The target, an OB-fold nucleic acid binding protein (tRNA/helicase-type): MLLFWGEIMKISELRDGMSDVDLTAEITDMGESREVMTKFGSNKVATASIKDDSGECKLSLWGKQIEMFSAGDNIEISKGYVKSFRDELQVHVGKAGSIKEVIN

The starting antibody Fv: VH: EVQLVQSGAEVKKPGSSVKVSCKASGGGLMLAPISWVRQAPGQGLEWMGVILPFFEILNYAQKFQGRVTITADESTSTAYMELSSLRSEDTAVYYCARSDVDYNDAEYWGQGTLVTVSS VL: NFMLTQPHSVSESPGKTVTISCTRSSGSFEKNSAQWYQQRPGSAPTTVIYENTKRPSGVPDRFSGSIDSSSNSASLTISGLKTEDEADYYCQSGDESTYRLVFGGGTKLTVL

Co-folded model of the target and the binder:
Amino acid sequence: MLLFWGEIMKISELRDGMSDVDLTAEITDMGESREVMTKFGSNKVATASIKDDSGECKLSLWGKQIEMFSAGDNIEISKGYVKSFRDELQVHVGKAGSIKEVIN
Amino acid sequence: EVQLVQSGAEVKKPGSSVKVSCKASGGGLMLAPISWVRQAPGQGLEWMGVILPFFEILNYAQKFQGRVTITADESTSTAYMELSSLRSEDTAVYYCARSDVDYNDAEYWGQGTLVTVSS
Amino acid sequence: NFMLTQPHSVSESPGKTVTISCTRSSGSFEKNSAQWYQQRPGSAPTTVIYENTKRPSGVPDRFSGSIDSSSNSASLTISGLKTEDEADYYCQSGDESTYRLVFGGGTKLTVL
């Protein structure tokens, strides 16, 4: 797929501090969910592991997303944010972005 | 590399307020929890509260509820902690610390800000 | 909500090995890991152990961490003690639902 206005990135290309990241990946592990207290009340978060043909990283899943996906699913992330912690990359998706299952 | 640079030392009178800043180099304040931790002379580390703007997290230790206000300005990559109704017991070094979204530890610490409350 | 309990002080001679304990009142270090910070006088804390056993880059391998589920404790072990290791040491764990950091009371290490 050729993109003139943007491109799907590979996990190996991700760097700390990137925004507006689009990528596709397979979920390899969902992780355990936990409750988090926000200023608007409690929510749930789980840290999934994802991979593509270039590498692996983490993805945060919030609320209903935790129940929408399972290990083995292929997903498309739009408008992701990238942060590293002790050399481990993690993708976060805010309100302006999305995570969708890719059916091939 | 992340650096957290805090505002300078302050001397305050009892009953007043202090606002300490913590600027994160290289951006990224929106996605990282920023905790405030204080240390009175000769004492241990005491957690005051945390902000993580991206996920709308803002929590205070019960001891400081009602006196502490933690905010963040994403445009300047700066977090703030304001402590009101100061008492002599609030004399301490105030640190900001940044942790990971998933792990509740502190990878980076600011240099500390001494706040002295004297009558 | 939980507490972390450390000894107030420990001392040992250069070249020897010291172990600083940290006992958790509830929950487990398997769920919420232990971190260890070193703080020298006049300085901010710095991490010497995270995720129970891991060392950040630049921390000598004579610093090691462990946990023991039977006693619900974490330990910081420093072998080959040097005078520069004289500092306060804090264990820490977290509450991932609130992002609260919970610290032990700190241990003053004296190297005689």
């Amino acid at each position: 797929m050729l993109l003139f206005w943007g491109e799907i990135m590979k996990i190996s290309e991700l760097r700390d501090g990137m925004s507006d990241v689009d990528l596709t990946a397979e979920i390899t592990d969902m992780g355990e969910s936990r409750e988090v207290m926000t200023k608007f009340g409690s929510n749930k978060v789980a840290t999934a592991s994802i991979k593509d043909d270039s590498g692996e990283c983490k993805l945060s899943l919030w609320g209903k997303q935790i129940e929408m996906f399972s290990a083995g699913d292929n997903i498309e992330i739009s408008k992701g944010y990238v942060k590293s912690f002790r050399d481990e990359l993690q993708v976060h998706v805010g309100k302006a972005g999305s995570i969708k299952e890719v059916i091939n | 590399e992340v650096q957290l640079v805090q505002s300078g030392a302050e001397v305050k009178k009892p009953g007043s307020s202090v606002k300490v800043s913590c600027k994160a180099s290289g951006g990224g304040l929106m996605l990282a929890p920023i905790s405030w931790v204080r240390q009175a002379p000769g004492q241990g580390l005491e957690w005051m509260g945390v902000i993580l703007p991206f996920f709308e997290i803002l929590n205070y230790a019960q001891k400081f509820q009602g006196r502490v206000t933690i905010t963040a300005d994403e445009s300047t990559s700066t977090a703030y902690m304001e402590l009101s109704s100061l008492r002599s017991e609030d004399t301490a070094v105030y640190y900001c610390a940044r942790s990971d979204v998933d792990y509740n530890d502190a990878e980076y610490w600011g240099q500390g800000t001494l706040v002295t409350v004297s009558s | 909500n939980f507490m972390l309990t450390q000894p107030h002080s420990v001392s040992e001679s250069p070249g020897k090995t010291v172990t600083i304990s940290c006992t958790r009142s509830s929950g487990s270090f398997e769920k919420n890991s232990a971190q260890w910070y070193q703080q020298r006088p006049g300085s901010a804390p710095t991490t010497v152990i995270y995720e129970n056993t891991k060392r950040p880059s630049g921390v000598p391998d004579r610093f090691s961490g462990s946990i023991d589920s039977s006693s619900n404790s974490a330990s910081l072990t420093i072998s080959g003690l040097k005078t520069e290791d004289e500092a306060d040491y804090y264990c820490q764990s977290g509450d991932e639902s609130t992002y609260r950091l919970v610290f032990g009371g700190g241990t003053k290490l004296t190297v005689l």

The site ran across the target's strands and adjoining loops, mixing basic residues (Arg34, Lys39, Lys83, Arg86, Lys95) with aromatic ones (Phe40, Trp62, Tyr81, Phe85). Numbering is sequential along each chain. All structures and binding changes here were computed, and none was checked by experiment.

The first trial, heavy-chain p.Tyr103Asp/p.Asp105Glu, was computed to be unfavorable. Both original residues had rested against target Phe85, and heavy-chain Asp105 had formed a salt bridge with target Arg86. The variant could not be placed reliably, so the lost aromatic packing was only a possible cause.

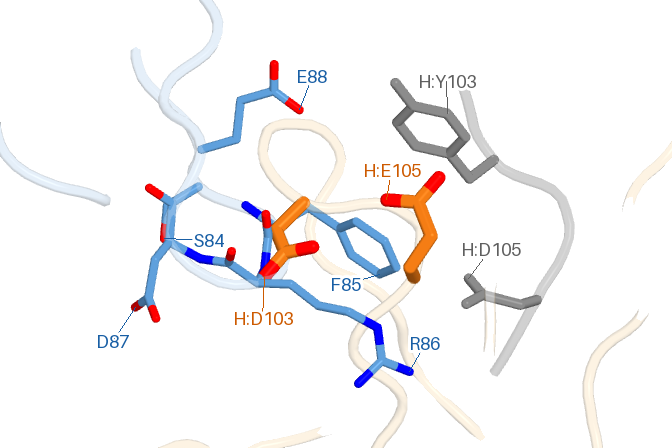
Heavy-chain p.Tyr103Asp/p.Asp105Glu overlaid on the earlier pose near target Phe85 and Arg86, with old side chains gray, new ones orange and target residues blue. Here and below, any dashes link polar atoms that lie close in one sampled model; the description keeps to bonds found in a majority of the models.

Light-chain p.Ser97His left predicted affinity about the same. Histidine kept the backbone hydrogen bond to target Met37 and added a bond to the target Glu35 backbone. The loss of a neighboring salt bridge to target Arg34 and of packing on Met37 may have offset that gain.

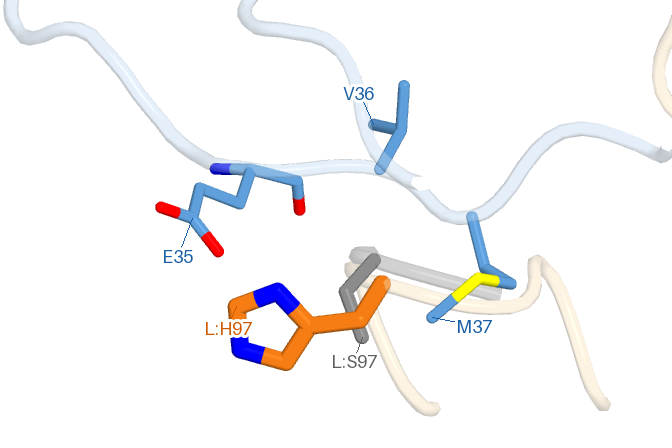
Light-chain p.Ser97His beside target Glu35, Val36 and Met37.

With heavy-chain p.Phe55Leu/p.Glu107Leu, predicted affinity decreased. The phenylalanine had lain against target Trp62, while the glutamate had touched target Phe85 and hydrogen-bonded to the Arg86 backbone. Leucine offers neither a ring nor a polar group, but no dependable pose emerged, and either substitution could have been responsible.

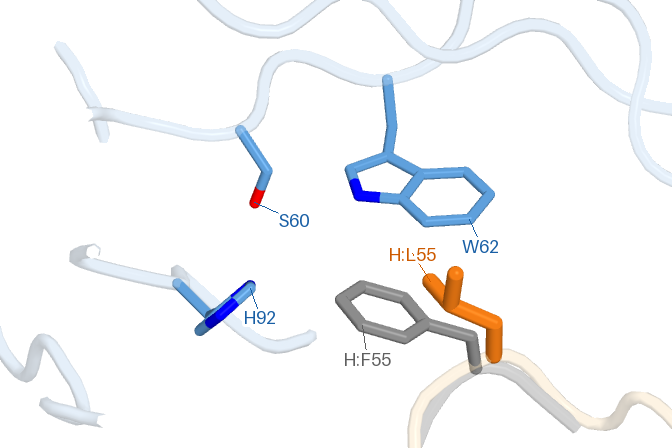
Heavy-chain p.Phe55Leu overlaid on the earlier pose near target Trp62 and His92.

Heavy-chain p.Gly28Pro with light-chain p.Ser97Gly was computed to be unfavorable. The glycine had only grazed target Lys83, and the serine had bonded to target Met37 through its backbone. Both substitutions alter backbone freedom, though the modelled complex was too uncertain to explain the result.

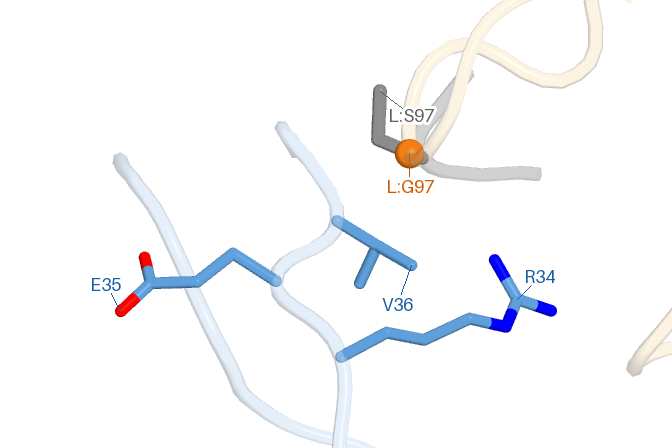
Light-chain p.Ser97Gly near target Arg34, Glu35 and Val36.

Light-chain p.Glu96Leu/p.Tyr99Asn decreased predicted affinity. The glutamate had formed a salt bridge with target Arg34, and the tyrosine had hydrogen-bonded to that arginine while covering target Val36. Asparagine may have been too short to do the same, but there was no trustworthy pose to check.

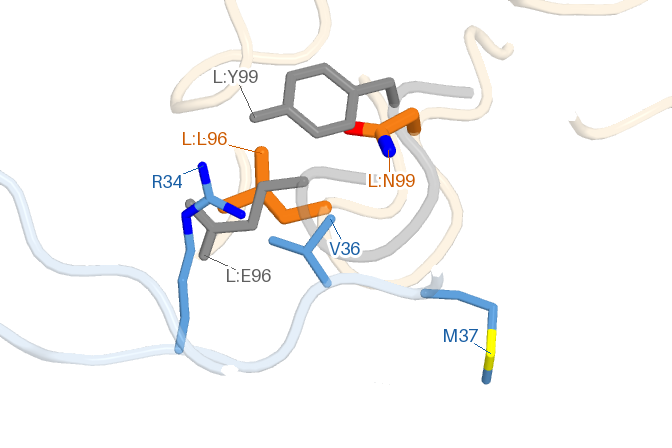
Light-chain p.Glu96Leu/p.Tyr99Asn near target Arg34, Val36 and Met37.

Light-chain p.Glu96Leu alone greatly increased predicted affinity, and this variant replaced the start as the current lead. Leucine kept the packing and backbone hydrogen bond with target Arg34. The salt bridge disappeared, as did a bond from heavy-chain Asn59 to target Met37. Those losses did not explain the gain, although a nonpolar neighbor may have suited the arginine's aliphatic stem. The comparison also pointed to light-chain p.Tyr99Asn as the liability in the previous pair.

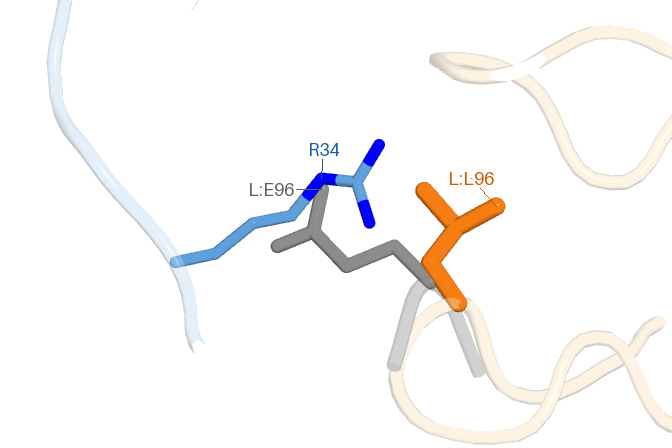
Light-chain p.Glu96Leu against target Arg34.

Heavy-chain p.Asp105Glu was computed to be favorable and joined the current lead. Glutamate still lay against target Phe85 and paired with Arg86. Around it, heavy-chain Tyr103 gained a hydrogen bond to target Glu88, light-chain Tyr50 reached target Phe85, and light-chain Pro56 reached target Arg86. The extra methylene probably let both chains settle around this part of the target, which made heavy-chain p.Tyr103Asp the likelier problem in the first trial.

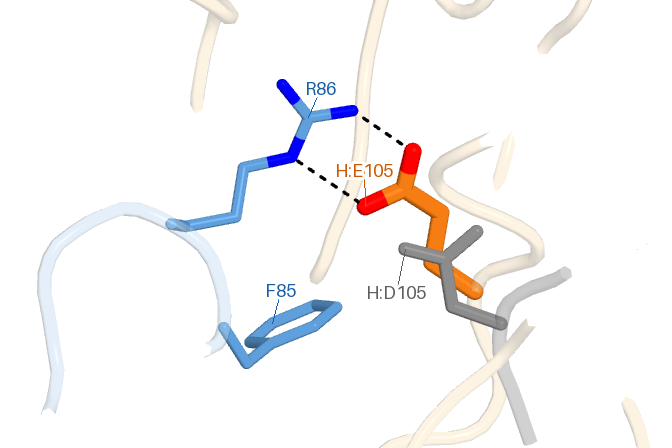
Heavy-chain p.Asp105Glu beside target Phe85 and Arg86.

Heavy-chain p.Glu56Asn was computed to be roughly neutral and was not kept. The salt bridge to target Lys95 and the packing against Lys39 were lost, while the backbone bond to target Lys39 and contact with Phe40 survived. The charge apparently contributed little.

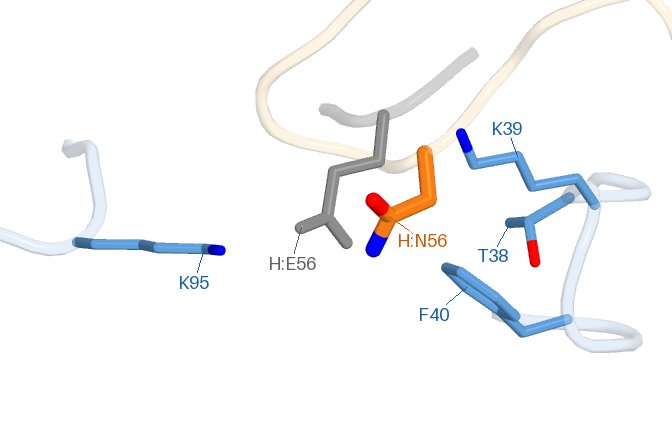
Heavy-chain p.Glu56Asn near target Lys39, Phe40 and Lys95.

For heavy-chain p.Asp102Glu/p.Tyr103Arg, predicted affinity decreased. The longer acid kept its interactions with target Arg34 and Thr47 but lost the hydrogen bond to Gln90. The new arginine stayed against target Phe85 and exchanged tyrosine's hydrogen bond to target Glu88 for a salt bridge. That ion pair seemingly could not make up for the lost bond, the lost ring, or both.

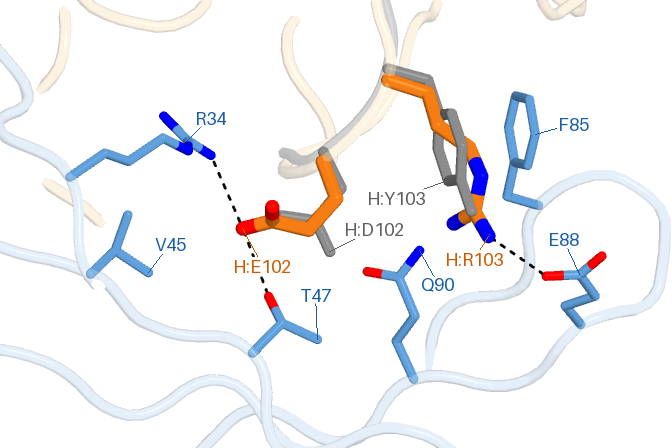
Heavy-chain p.Asp102Glu/p.Tyr103Arg among target Arg34, Thr47, Phe85, Glu88 and Gln90.

Heavy-chain p.Glu107Thr was computed to be strongly unfavorable. In the current lead, glutamate packed against target Phe85 and Arg86, holding the latter by both a salt bridge and a bond to its backbone. Threonine, shorter and uncharged, made no lasting contact. Packing on target Lys83 and Val36 also fell away elsewhere, suggesting that this glutamate helped position the wider interface.

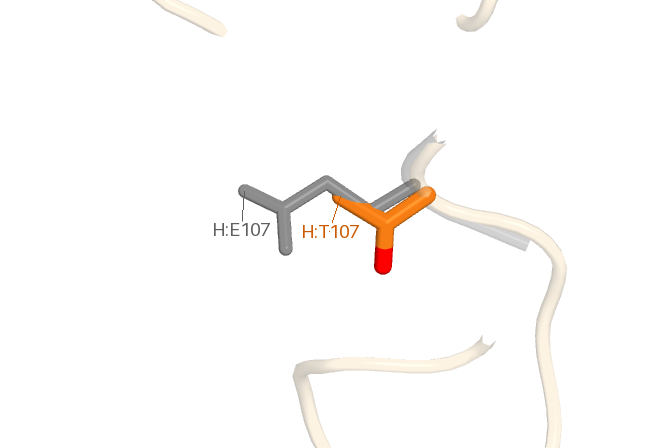
Heavy-chain p.Glu107Thr with the old binder overlaid on the new pose and no target residue near enough to draw.

Combining heavy-chain p.Asp100Leu with light-chain p.Ser97Arg sharply decreased predicted affinity. Leucine spread over target Lys83, Ser84, Phe85 and Gln90 but gave up aspartate's salt bridge to Lys83, while the arginine added one to target Glu35. Leaving target Lys83 without its acidic partner near heavy-chain Arg98 may have outweighed the new contacts, although neither substitution was tested alone.

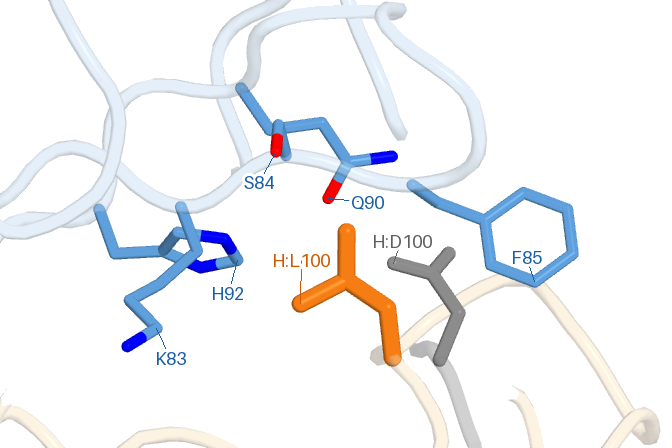
Heavy-chain p.Asp100Leu among target Lys83, Ser84, Phe85 and Gln90.

Heavy-chain p.Phe55Pro/p.Asp102Gly brought a large decrease in predicted affinity. Proline still touched target Trp62 but missed His92, which the phenylalanine reached in the current lead. Glycine surrendered the salt bridge to target Arg34 and the hydrogen bonds to Thr47 and Gln90. Together they probably left the strand surface poorly covered.

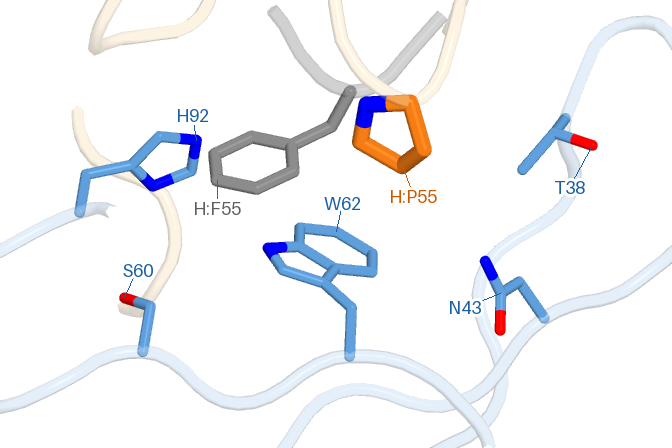
Heavy-chain p.Phe55Pro near target Trp62 and His92.

With heavy-chain p.Phe54Leu/p.Asp102Phe, predicted affinity increased, and both substitutions entered the current lead. Leucine stayed on target Tyr81 and Gly94 but no longer reached His92 or Val93. The new phenylalanine traded aspartate's polar bonds for packing across target Thr47, Ser60, Gln90 and His92. A broad ring can lie well on a strand surface even when its residues are polar, which plausibly explained the gain, though the pair was not separated.

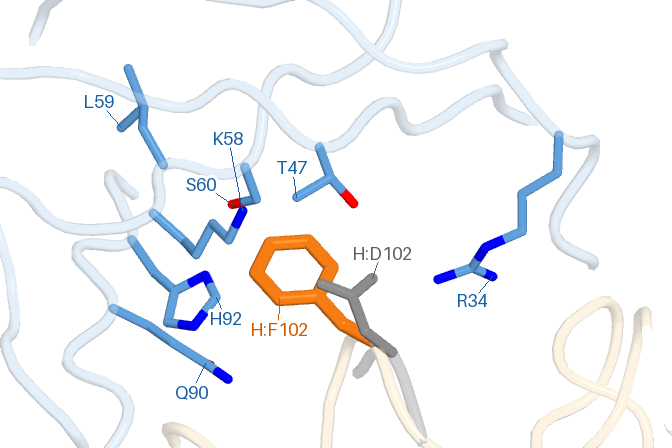
Heavy-chain p.Asp102Phe among target Arg34, Thr47, Ser60, Gln90 and His92.

Heavy-chain p.Ser99Glu/p.Phe102Leu was computed to be unfavorable. The serine had only brushed target Lys83, and glutamate found no stable partner on the target. Leucine retained target Thr47 and Gln90 but fell short of Ser60 and His92. Either reduced coverage or an unpaired charge could have been the cost.

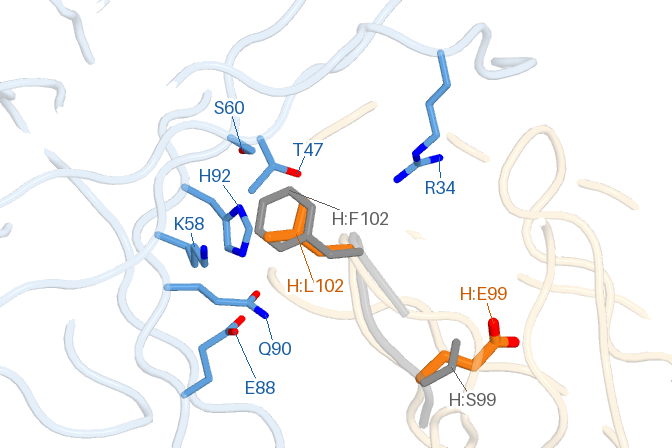
Heavy-chain p.Ser99Glu/p.Phe102Leu with target Thr47, Ser60, Gln90 and His92.

After heavy-chain p.Ser99Asp/p.Val101Trp, predicted affinity decreased steeply. The serine had made little contact, whereas the valine had sat against target His92 and bonded to target Arg34 through its backbone. Tryptophan may have been too bulky, or the added acid poorly tolerated, but the variant's binding geometry remained unresolved.

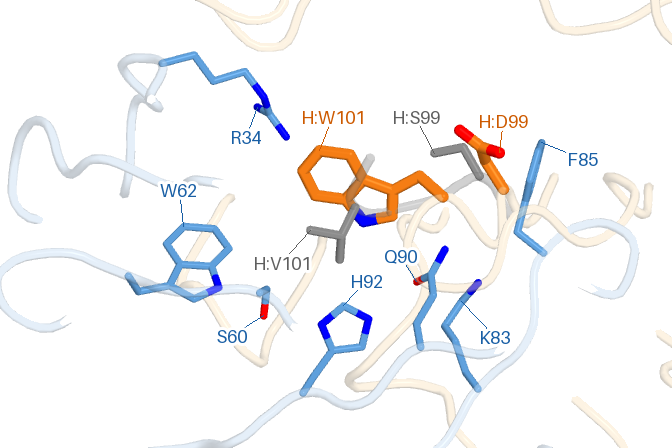
Heavy-chain p.Ser99Asp/p.Val101Trp overlaid on the earlier pose near target Arg34, Lys83 and His92.

Heavy-chain p.Glu56Asp made no appreciable difference to predicted affinity, so the current lead stood. Aspartate preserved the backbone bond to target Lys39 and the packing against Lys39 and Phe40, but dropped the salt bridge to target Lys95. As with asparagine, that bridge appeared dispensable.

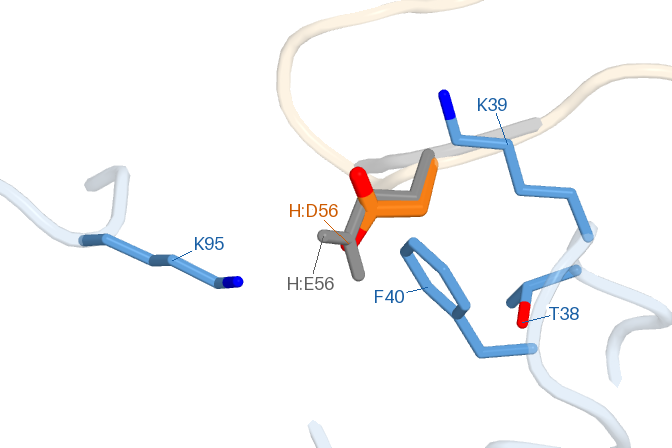
Heavy-chain p.Glu56Asp near target Lys39, Phe40 and Lys95.

Heavy-chain p.Phe102Thr was computed to be unfavorable. Threonine hydrogen-bonded to target Thr47 but lost the ring's packing there and on target Ser60, Gln90 and His92. Contacts gained elsewhere with target Val36 and Lys83 did not compensate. This single substitution supported the idea that broad coverage mattered here.

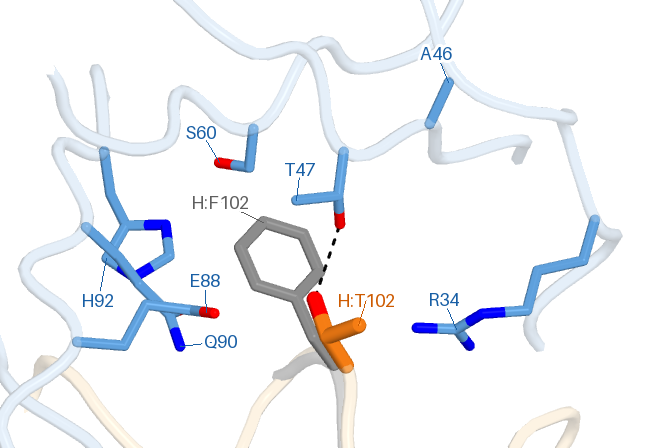
Heavy-chain p.Phe102Thr among target Thr47, Ser60, Gln90 and His92.

The best design overall carried light-chain p.Glu96Leu and heavy-chain p.Phe54Leu/p.Asp102Phe/p.Asp105Glu. Its interface was modelled with confidence, and its predicted affinity was far above that of the start.

Its sequence: VH: EVQLVQSGAEVKKPGSSVKVSCKASGGGLMLAPISWVRQAPGQGLEWMGVILPLFEILNYAQKFQGRVTITADESTSTAYMELSSLRSEDTAVYYCARSDVFYNEAEYWGQGTLVTVSS VL: NFMLTQPHSVSESPGKTVTISCTRSSGSFEKNSAQWYQQRPGSAPTTVIYENTKRPSGVPDRFSGSIDSSSNSASLTISGLKTEDEADYYCQSGDLSTYRLVFGGGTKLTVL

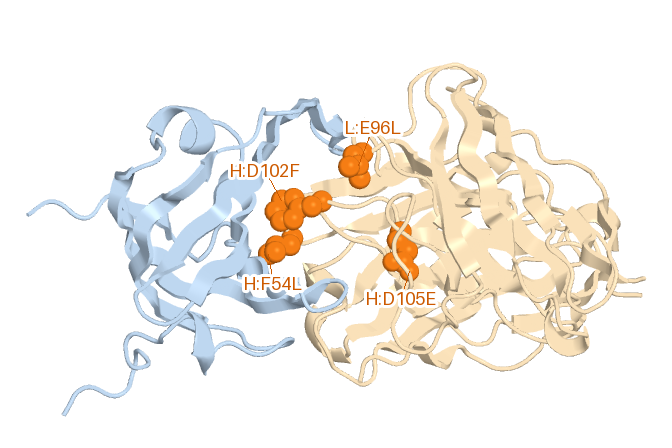
The final complex, with the target pale blue, the binder pale orange and side chains that differ from the start as orange spheres.

Taken together, the predictions favored a binder that met the target's Lys83 to Arg86 stretch with well-placed acids: glutamate at heavy-chain 105 and 107 for target Arg86, and probably aspartate at heavy-chain 100 for target Lys83. Elsewhere they favored nonpolar packing, with leucine at light-chain 96 against target Arg34 and phenylalanine at heavy-chain 102 across the strands. Aromatics at heavy-chain 55 and 103 and light-chain 99 also looked worth keeping, though that evidence came from paired substitutions. Heavy-chain 56 and light-chain 97 bonded through their backbones and tolerated some side-chain variation.

The predictions disfavored shortening heavy-chain Glu107 to threonine, shrinking heavy-chain Phe102 and, less certainly, adding an acid at heavy-chain 99 or bulk at heavy-chain 101. Despite the many basic residues at this site, gaining or losing a salt bridge was by itself a poor guide to predicted affinity.